# Shaping a nanobody against an I42 family protease inhibitor

The nanobody covers a surface made mostly of β-strands, including a stretch near the N-terminus, on a protease inhibitor I42 family protein from an unclassified Kitasatospora. All structures here are modelled, and every stated effect on binding comes from calculation rather than experiment.

Target sequence: MTSVTAPTQFLVLSEADLDKPLQVQLNGLVVVDLETNPSIGSDWRYEPLIGVPEQFELLSDAELSGKTPGSSGAHTFLFRAVRPGGGELRFQHELRGKPDGKPIQFTIKVVQPNT

Starting nanobody: QVKLEESGGGLVQAGGSLRLSCAASERTPNPKFSAWFRQAPGAEREFVAVIFKTGAITYYADSVKGRFTISRDNAKVTVYLQMNNLKREDTAVYFCAVALKKSFNLRPDDFDYWGQGTQVTVSS

Predicted structure:
Amino acid sequence: MTSVTAPTQFLVLSEADLDKPLQVQLNGLVVVDLETNPSIGSDWRYEPLIGVPEQFELLSDAELSGKTPGSSGAHTFLFRAVRPGGGELRFQHELRGKPDGKPIQFTIKVVQPNT
Amino acid sequence: QVKLEESGGGLVQAGGSLRLSCAASERTPNPKFSAWFRQAPGAEREFVAVIFKTGAITYYADSVKGRFTISRDNAKVTVYLQMNNLKREDTAVYFCAVALKKSFNLRPDDFDYWGQGTQVTVSS
Repeated sequence: MTSVTAPTQFLVLSEADLDKPLQVQLNGLVVVDLETNPSIGSDWRYEPLIGVPEQFELLSDAELSGKTPGSSGAHTFLFRAVRPGGGELRFQHELRGKPDGKPIQFTIKVVQPNT
Repeated sequence: QVKLEESGGGLVQAGGSLRLSCAASERTPNPKFSAWFRQAPGAEREFVAVIFKTGAITYYADSVKGRFTISRDNAKVTVYLQMNNLKREDTAVYFCAVALKKSFNLRPDDFDYWGQGTQVTVSS
């Protein structure tokens, strides 16, 4: 194959995508956009599993408040898919800095570019 | 429908700076991503920078990384491109664009709305 670089893929995920089959190309970017409520201390923490091969590298994250008091905000995470195979992105909801409920998990297959 | 209008282009000497603006209509669906593309004479339109709707996430073409900064003002629904240390190779018409899709490539065909473009010319 000649030296043509494939375009970078973006995949945007929210809680609505938790039970869906998910797939991203190797070197693609995954945005995880999770709703928060800062007025009650609601936030999300990225929680990778220890000892599991990393299919994703966290590149950045940021928190934004809603426009008005009491409105929802967001915590957005950006990952790069760095290794083929089945991978996961796991997040823990927190209230006032303490775990709230079970972690959520996106299961995402990282696929190599067409061969 | 979304109306996008670019401004801020012009003539600048190499090493100089320009700031481009892209204003969007308030009467359209919220875009997921806003981006800048550029097109030099005789070339295909190429990706420059993209910003997520919240402003939290940005991504840049390698050729402009470290020199260009994309940002947005959510209150005014305006996207900016700060261009520093400009080079002759940056000469192009710059277009803003928005994508509504959740899955897309950084290619012109995957963006849903486009501005008319603003010329940037970098002289030696």

Numbering is sequential along each chain, not by an antibody scheme. Each mutant is compared with the parent sequence, the best design up to that point.

## R107I

What happens when isoleucine replaces R107 in the nanobody's CDR3? The predicted effect is positive, and R107I enters the parent sequence. Both side chains lie against target P7, and binder N105 now also touches target Q9. A compact hydrocarbon plausibly suits the proline ring better than a long, charged side chain.

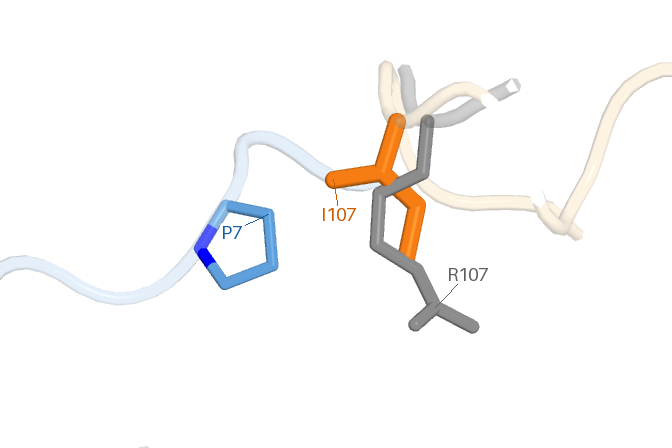
R107I beside target P7, with the old side chain gray, the new one orange and target residues blue. Each close-up shows one of several predicted models, with close polar atoms joined by dashes; a bond that most other predictions lack is treated as absent in the text.

## I107V

Does shortening that isoleucine to valine matter? Predicted affinity is about the same, so I107 stays. Valine still reaches target P7, suggesting that the extra carbon adds little.

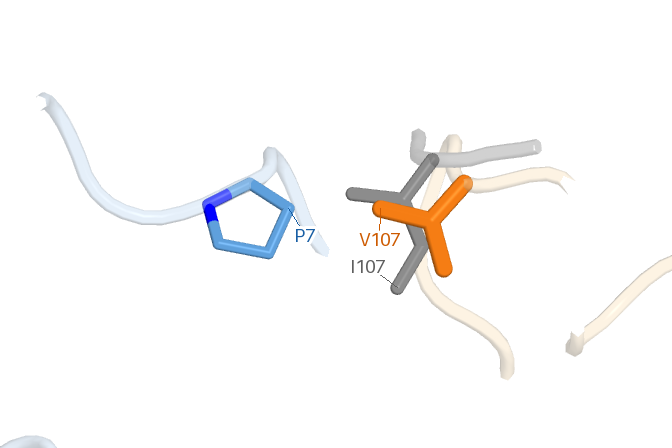
I107V with target P7.

## F104R

How does arginine fare in place of F104 in CDR3? Predicted affinity is lower, and the substitution is dropped. The backbone hydrogen bond to target F10 survives, but neither position 104 nor binder Y59 rests against F10 any longer. Arginine appears to be a poor substitute for the nonpolar ring.

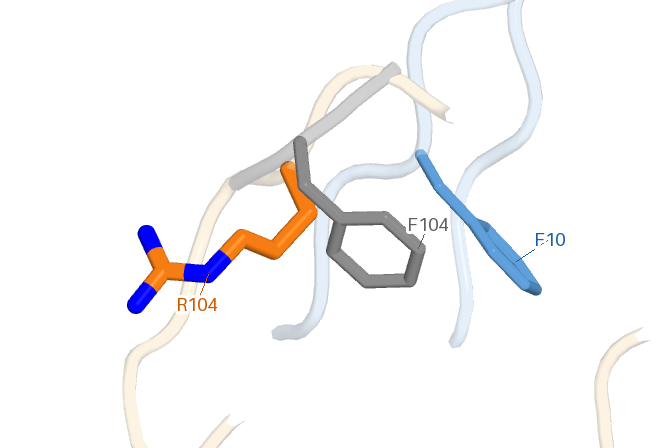
F104R with target F10.

## F33M

What does methionine do at F33 in CDR1? The prediction hardly moves, and F33 remains. Phenylalanine touches target F10 and V12, whereas methionine reaches only F10, and binder K102 also loses its side-chain contact with V12. The flexible sulfur-containing chain may fill enough space to offset these losses.

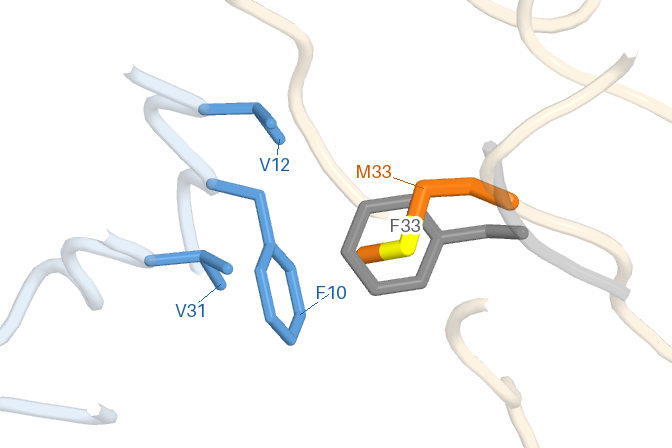
F33M with target F10, V12 and V31.

## N105V

Is anything changed by valine at N105 in CDR3? The predicted effect is neutral, so the parent sequence keeps N105. Either residue lies against target P7 and Q9, and a new contact between binder Y59 and target T8 brings no evident benefit.

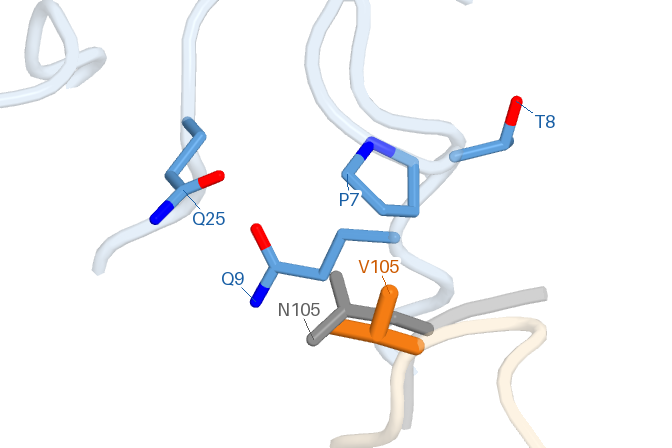
N105V with target P7, T8, Q9 and Q25.

## F52P

What follows from proline at F52 in CDR2? The predicted effect is negative, and F52 is retained. Its ring spans target V12, V31, D33 and T76, while proline makes no lasting contact with the target. Leaving that patch uncovered is the likely cost.

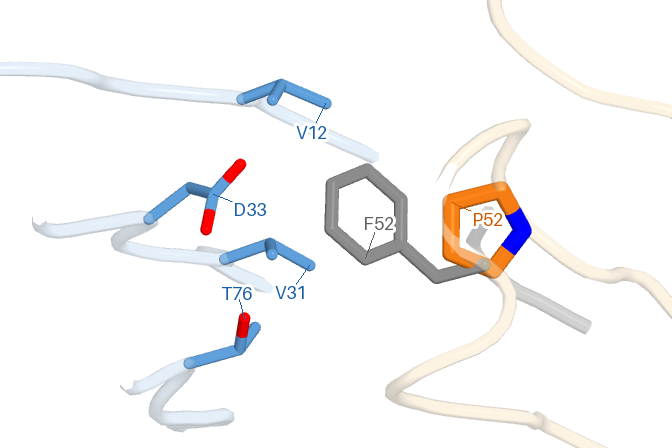
F52P with target V12, V31, D33 and T76.

## T54N

How does the design respond to asparagine at T54 in CDR2? Predicted affinity is higher, and T54N joins the parent sequence. Asparagine keeps threonine's contact with target L64 and adds a hydrogen bond to target T76, probably because its amide reaches farther than a hydroxyl. Binder F33 also gains contact with target V31.

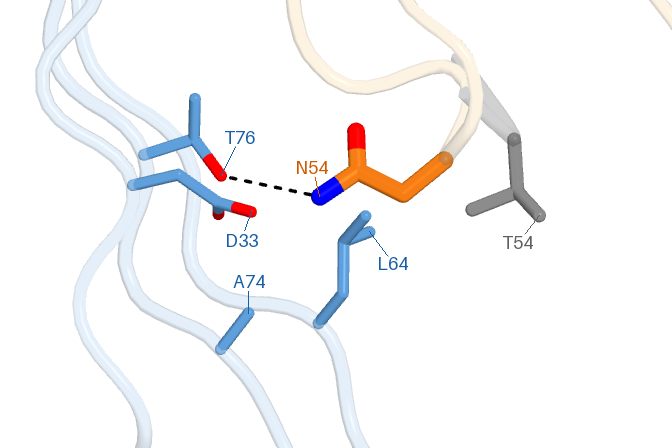
T54N with target D33, L64, A74 and T76.

## F33T

What if F33 in CDR1 becomes threonine? Predicted affinity is much lower, and the mutant is discarded. Threonine seems too short for the space, losing the ring's contacts with target F10, V12 and V31. Binder A56 also leaves target T76, and a new salt bridge from binder K53 to target D33 does not make up the difference.

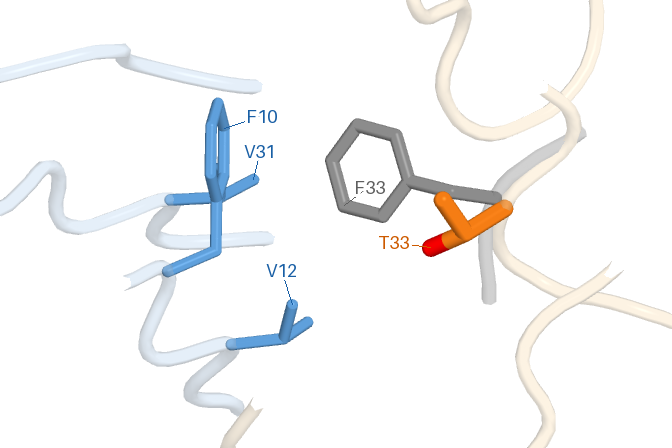
F33T with target F10, V12 and V31.

## F104S

How does a small serine compare with F104 in CDR3? Its predicted effect is negative, so F104 stays. As with arginine, the backbone bond to target F10 persists while the side-chain contact disappears. Binder A56 loses target T76 as well. Backbone pairing alone apparently supplies only part of this position's value.

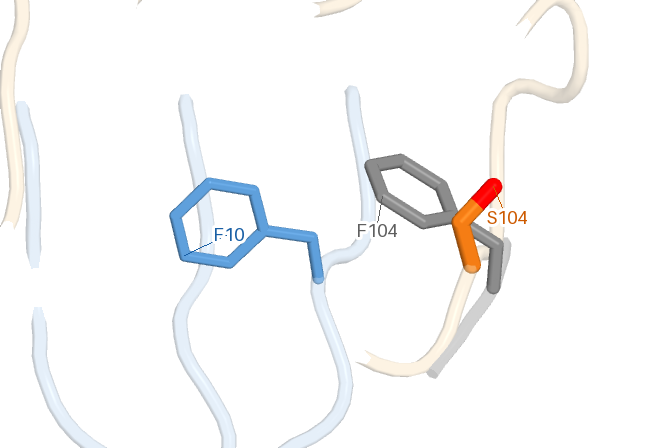
F104S with target F10.

## F104Y

And tyrosine at the same position? The predicted effect is strongly negative, and phenylalanine is kept. Tyrosine preserves both the backbone bond and the contact with target F10, though binder F33 loses target V31. These contacts do not explain so large a drop; the added hydroxyl may be hard to accommodate in nonpolar surroundings.

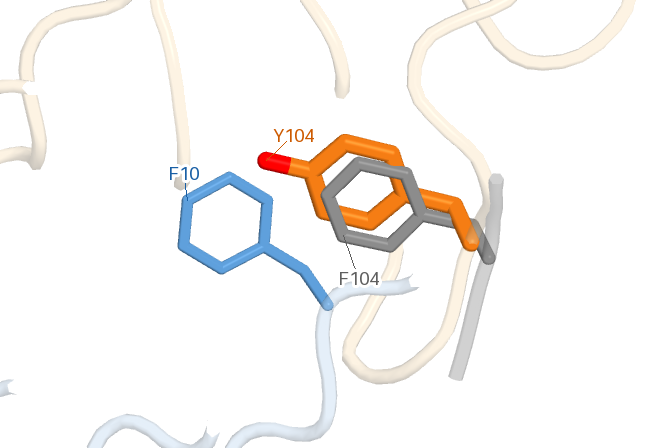
F104Y with target F10.

## I57V

What comes of trimming I57 in CDR2 to valine? Predicted affinity holds roughly steady, and I57 remains. Isoleucine touches target T76 and L78, while valine touches V31 and L78. Either branched hydrocarbon seems to fit this largely nonpolar patch.

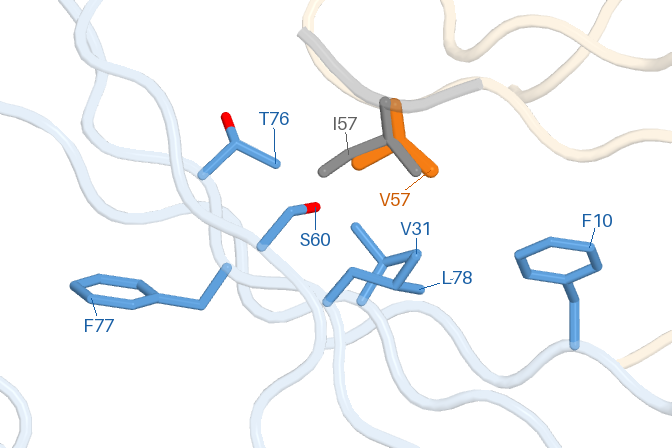
I57V with target V31, T76 and L78 among its neighbours.

## L106E

What does glutamate do at L106 in CDR3? Predicted affinity falls sharply, so L106 is retained. The backbone bond to target T8 and the contacts with T8 and F10 all remain. Elsewhere, binder Y59 gains a hydrogen bond to target R80, and binder F33 loses target V31. The likely penalty is pressing a charged group, better solvated by water, against target F10.

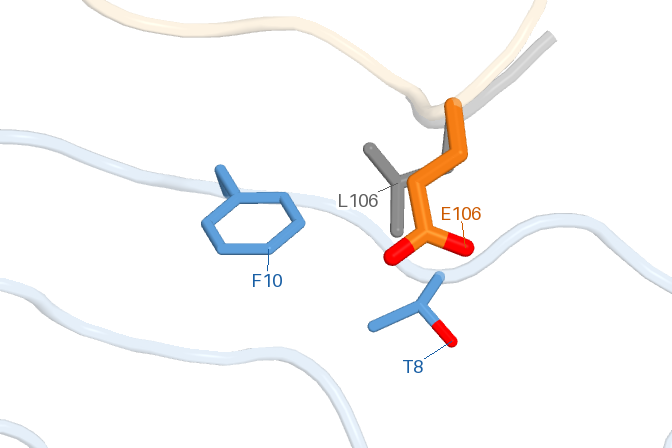
L106E with target T8 and F10.

## F52S

How does serine perform at F52 in CDR2? The predicted effect is very negative, and the parent sequence is unchanged. Like proline, serine gives up target V12, V31, D33 and T76, and here binder F33 loses V31 too. Both mutants point to a need for a large side chain.

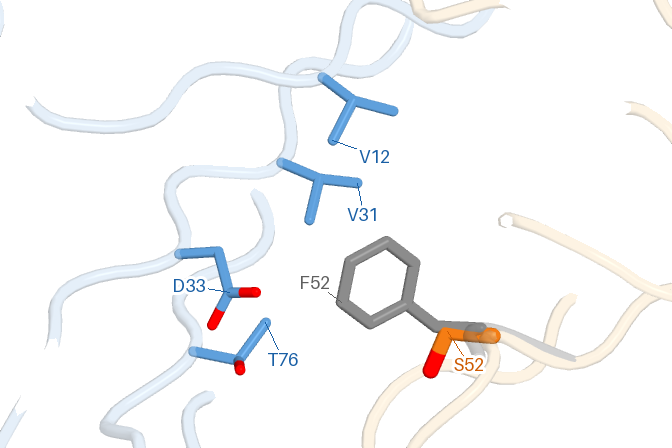
F52S with target V12, V31, D33 and T76.

## K102L

What is the result of leucine at K102 in CDR3? Predicted affinity is lower, and K102 stays. Leucine keeps the backbone bond and side-chain contact with target V12, but it cannot form lysine's salt bridge to target D17. Losing that polar link probably accounts for the decline.

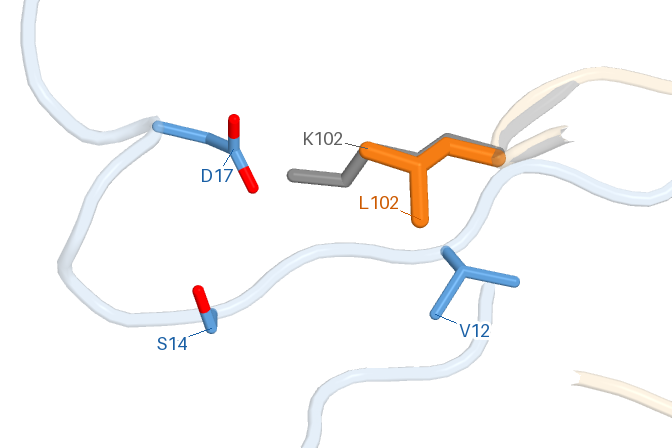
K102L with target V12, S14 and D17.

## F33L

How does leucine compare with F33 in CDR1? Predicted affinity is far lower, so F33 is kept. Leucine holds target F10 but loses V12 and V31. The bond from binder N54 to target T76 also breaks, while binder K53 gains a salt bridge to target D33. Methionine was tolerated while touching only F10, so shape may matter, although that mutant came from a parent sequence without N54.

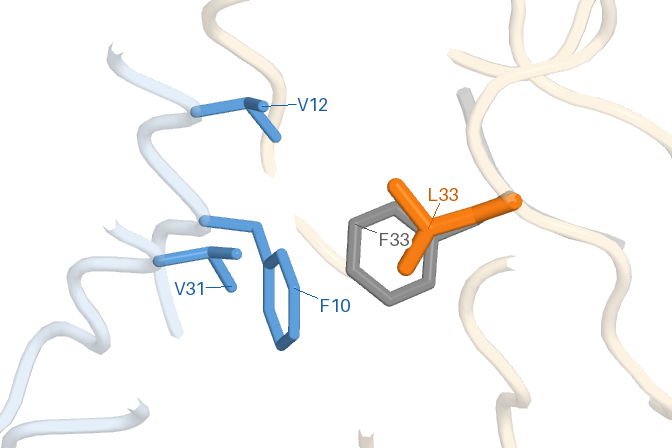
F33L with target F10, V12 and V31.

## S103L

What does leucine bring at S103 in CDR3? The predicted effect is positive, and S103L is carried forward. Serine's hydrogen bond to target Q9 gives way to contacts with target Q9 and L11, while binder N105 now hydrogen-bonds to Q9. The mutant seems to bury more nonpolar surface without depriving the glutamine of a partner.

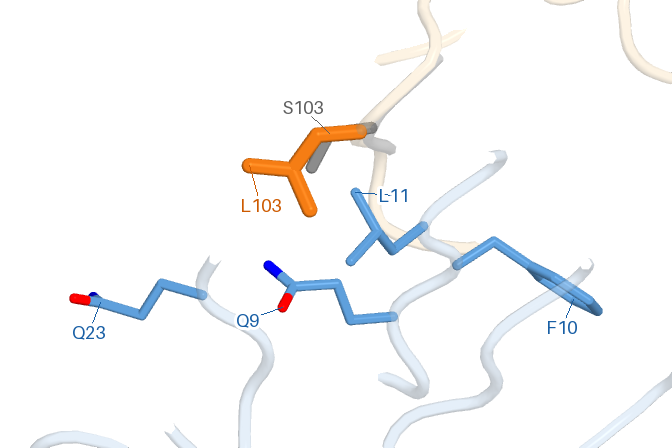
S103L with target Q9, F10, L11 and Q23.

## K102Q

What about glutamine at K102 in CDR3? Predicted affinity is essentially unchanged, and lysine remains. Glutamine replaces the salt bridge to target D17 with a hydrogen bond. It keeps the backbone pairing with target V12, adds a side-chain bond to that backbone and leans on target L11 instead of V12. Together with the leucine mutant, this suggests that polar bonding matters here more than charge itself.

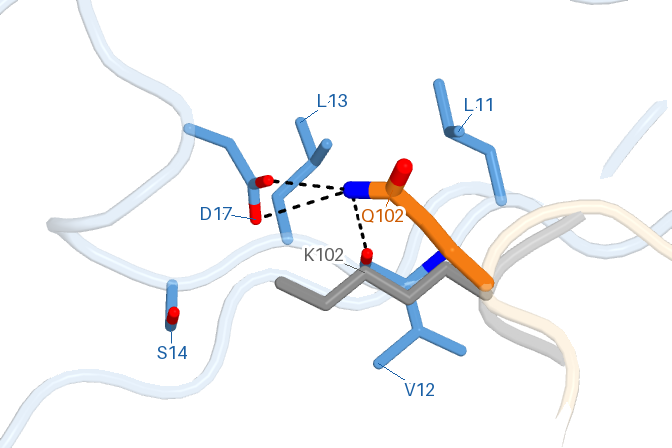
K102Q with target L11, V12 and D17 among its neighbours.

## F52Y

Does tyrosine at F52 in CDR2 make a difference? The predicted effect is negligible, and F52 stays. The ring still covers target V12, V31, D33 and T76, and the hydroxyl bonds to D33. That bond may only repay the cost of separating both groups from water.

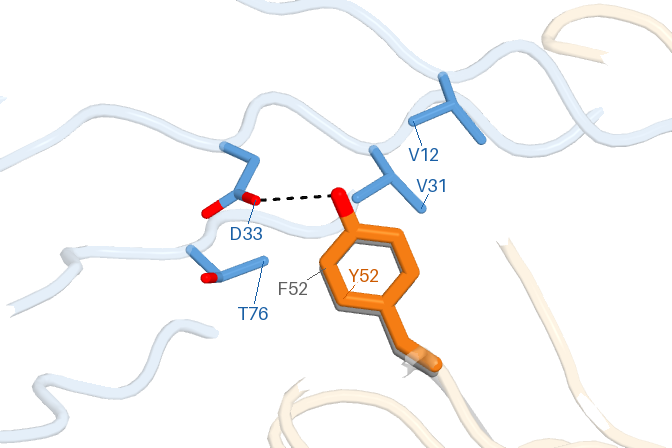
F52Y with target V12, V31, D33 and T76.

## Y59H

What changes with histidine at Y59 in CDR2? Predicted affinity is similar, so Y59 is retained. The smaller ring keeps target F10 and L29 but loses T8, suggesting that the T8 contact contributes little.

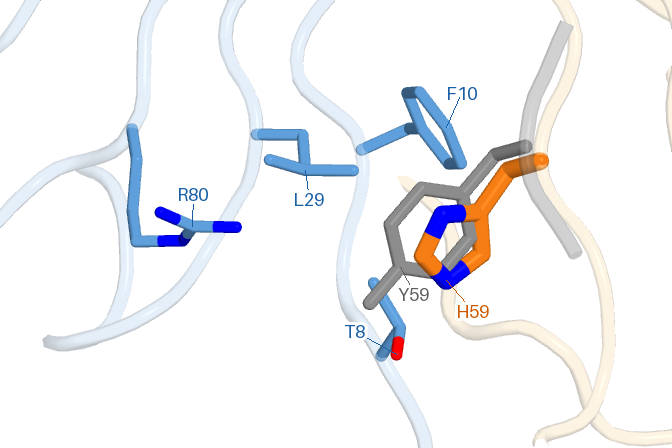
Y59H with target T8, F10, L29 and R80.

## The resulting design

The best design combines R107I, T54N and S103L. Its predicted affinity is much higher than that of the starting nanobody, and its interface is modelled with confidence.

Final nanobody: QVKLEESGGGLVQAGGSLRLSCAASERTPNPKFSAWFRQAPGAEREFVAVIFKNGAITYYADSVKGRFTISRDNAKVTVYLQMNNLKREDTAVYFCAVALKKLFNLIPDDFDYWGQGTQVTVSS

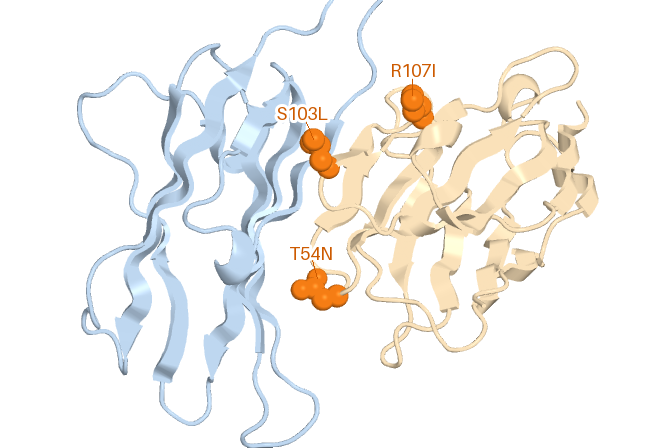
The final complex, with the target pale blue, the binder pale orange and side chains that differ from the start as orange spheres.

## What this target wants from a binder

The predictions favor a CDR3 whose backbone pairs with target T8, F10 and V12 through binder positions 106, 104 and 102. Around target F10, they favor nonpolar side chains: phenylalanine at binder 104 and 33, and leucine at 106. Binder 52 is best served by an aromatic ring, phenylalanine or tyrosine, spread over target V12, V31, D33 and T76.

At the edges, the modelled binder benefits from leucine at 103 against target L11 and isoleucine or valine at 107 against target P7. The favored polar contacts run from asparagine at binder 54 to target T76, and from lysine or glutamine at binder 102 to target D17. Binder 57, 59 and 105 tolerate the substitutions tried.

The predictions argue against charged or hydroxyl-bearing residues at binder 104, glutamate at 106, small residues at 52 and leucine at 102. At binder 33, threonine and leucine are both costly, and methionine is at best neutral.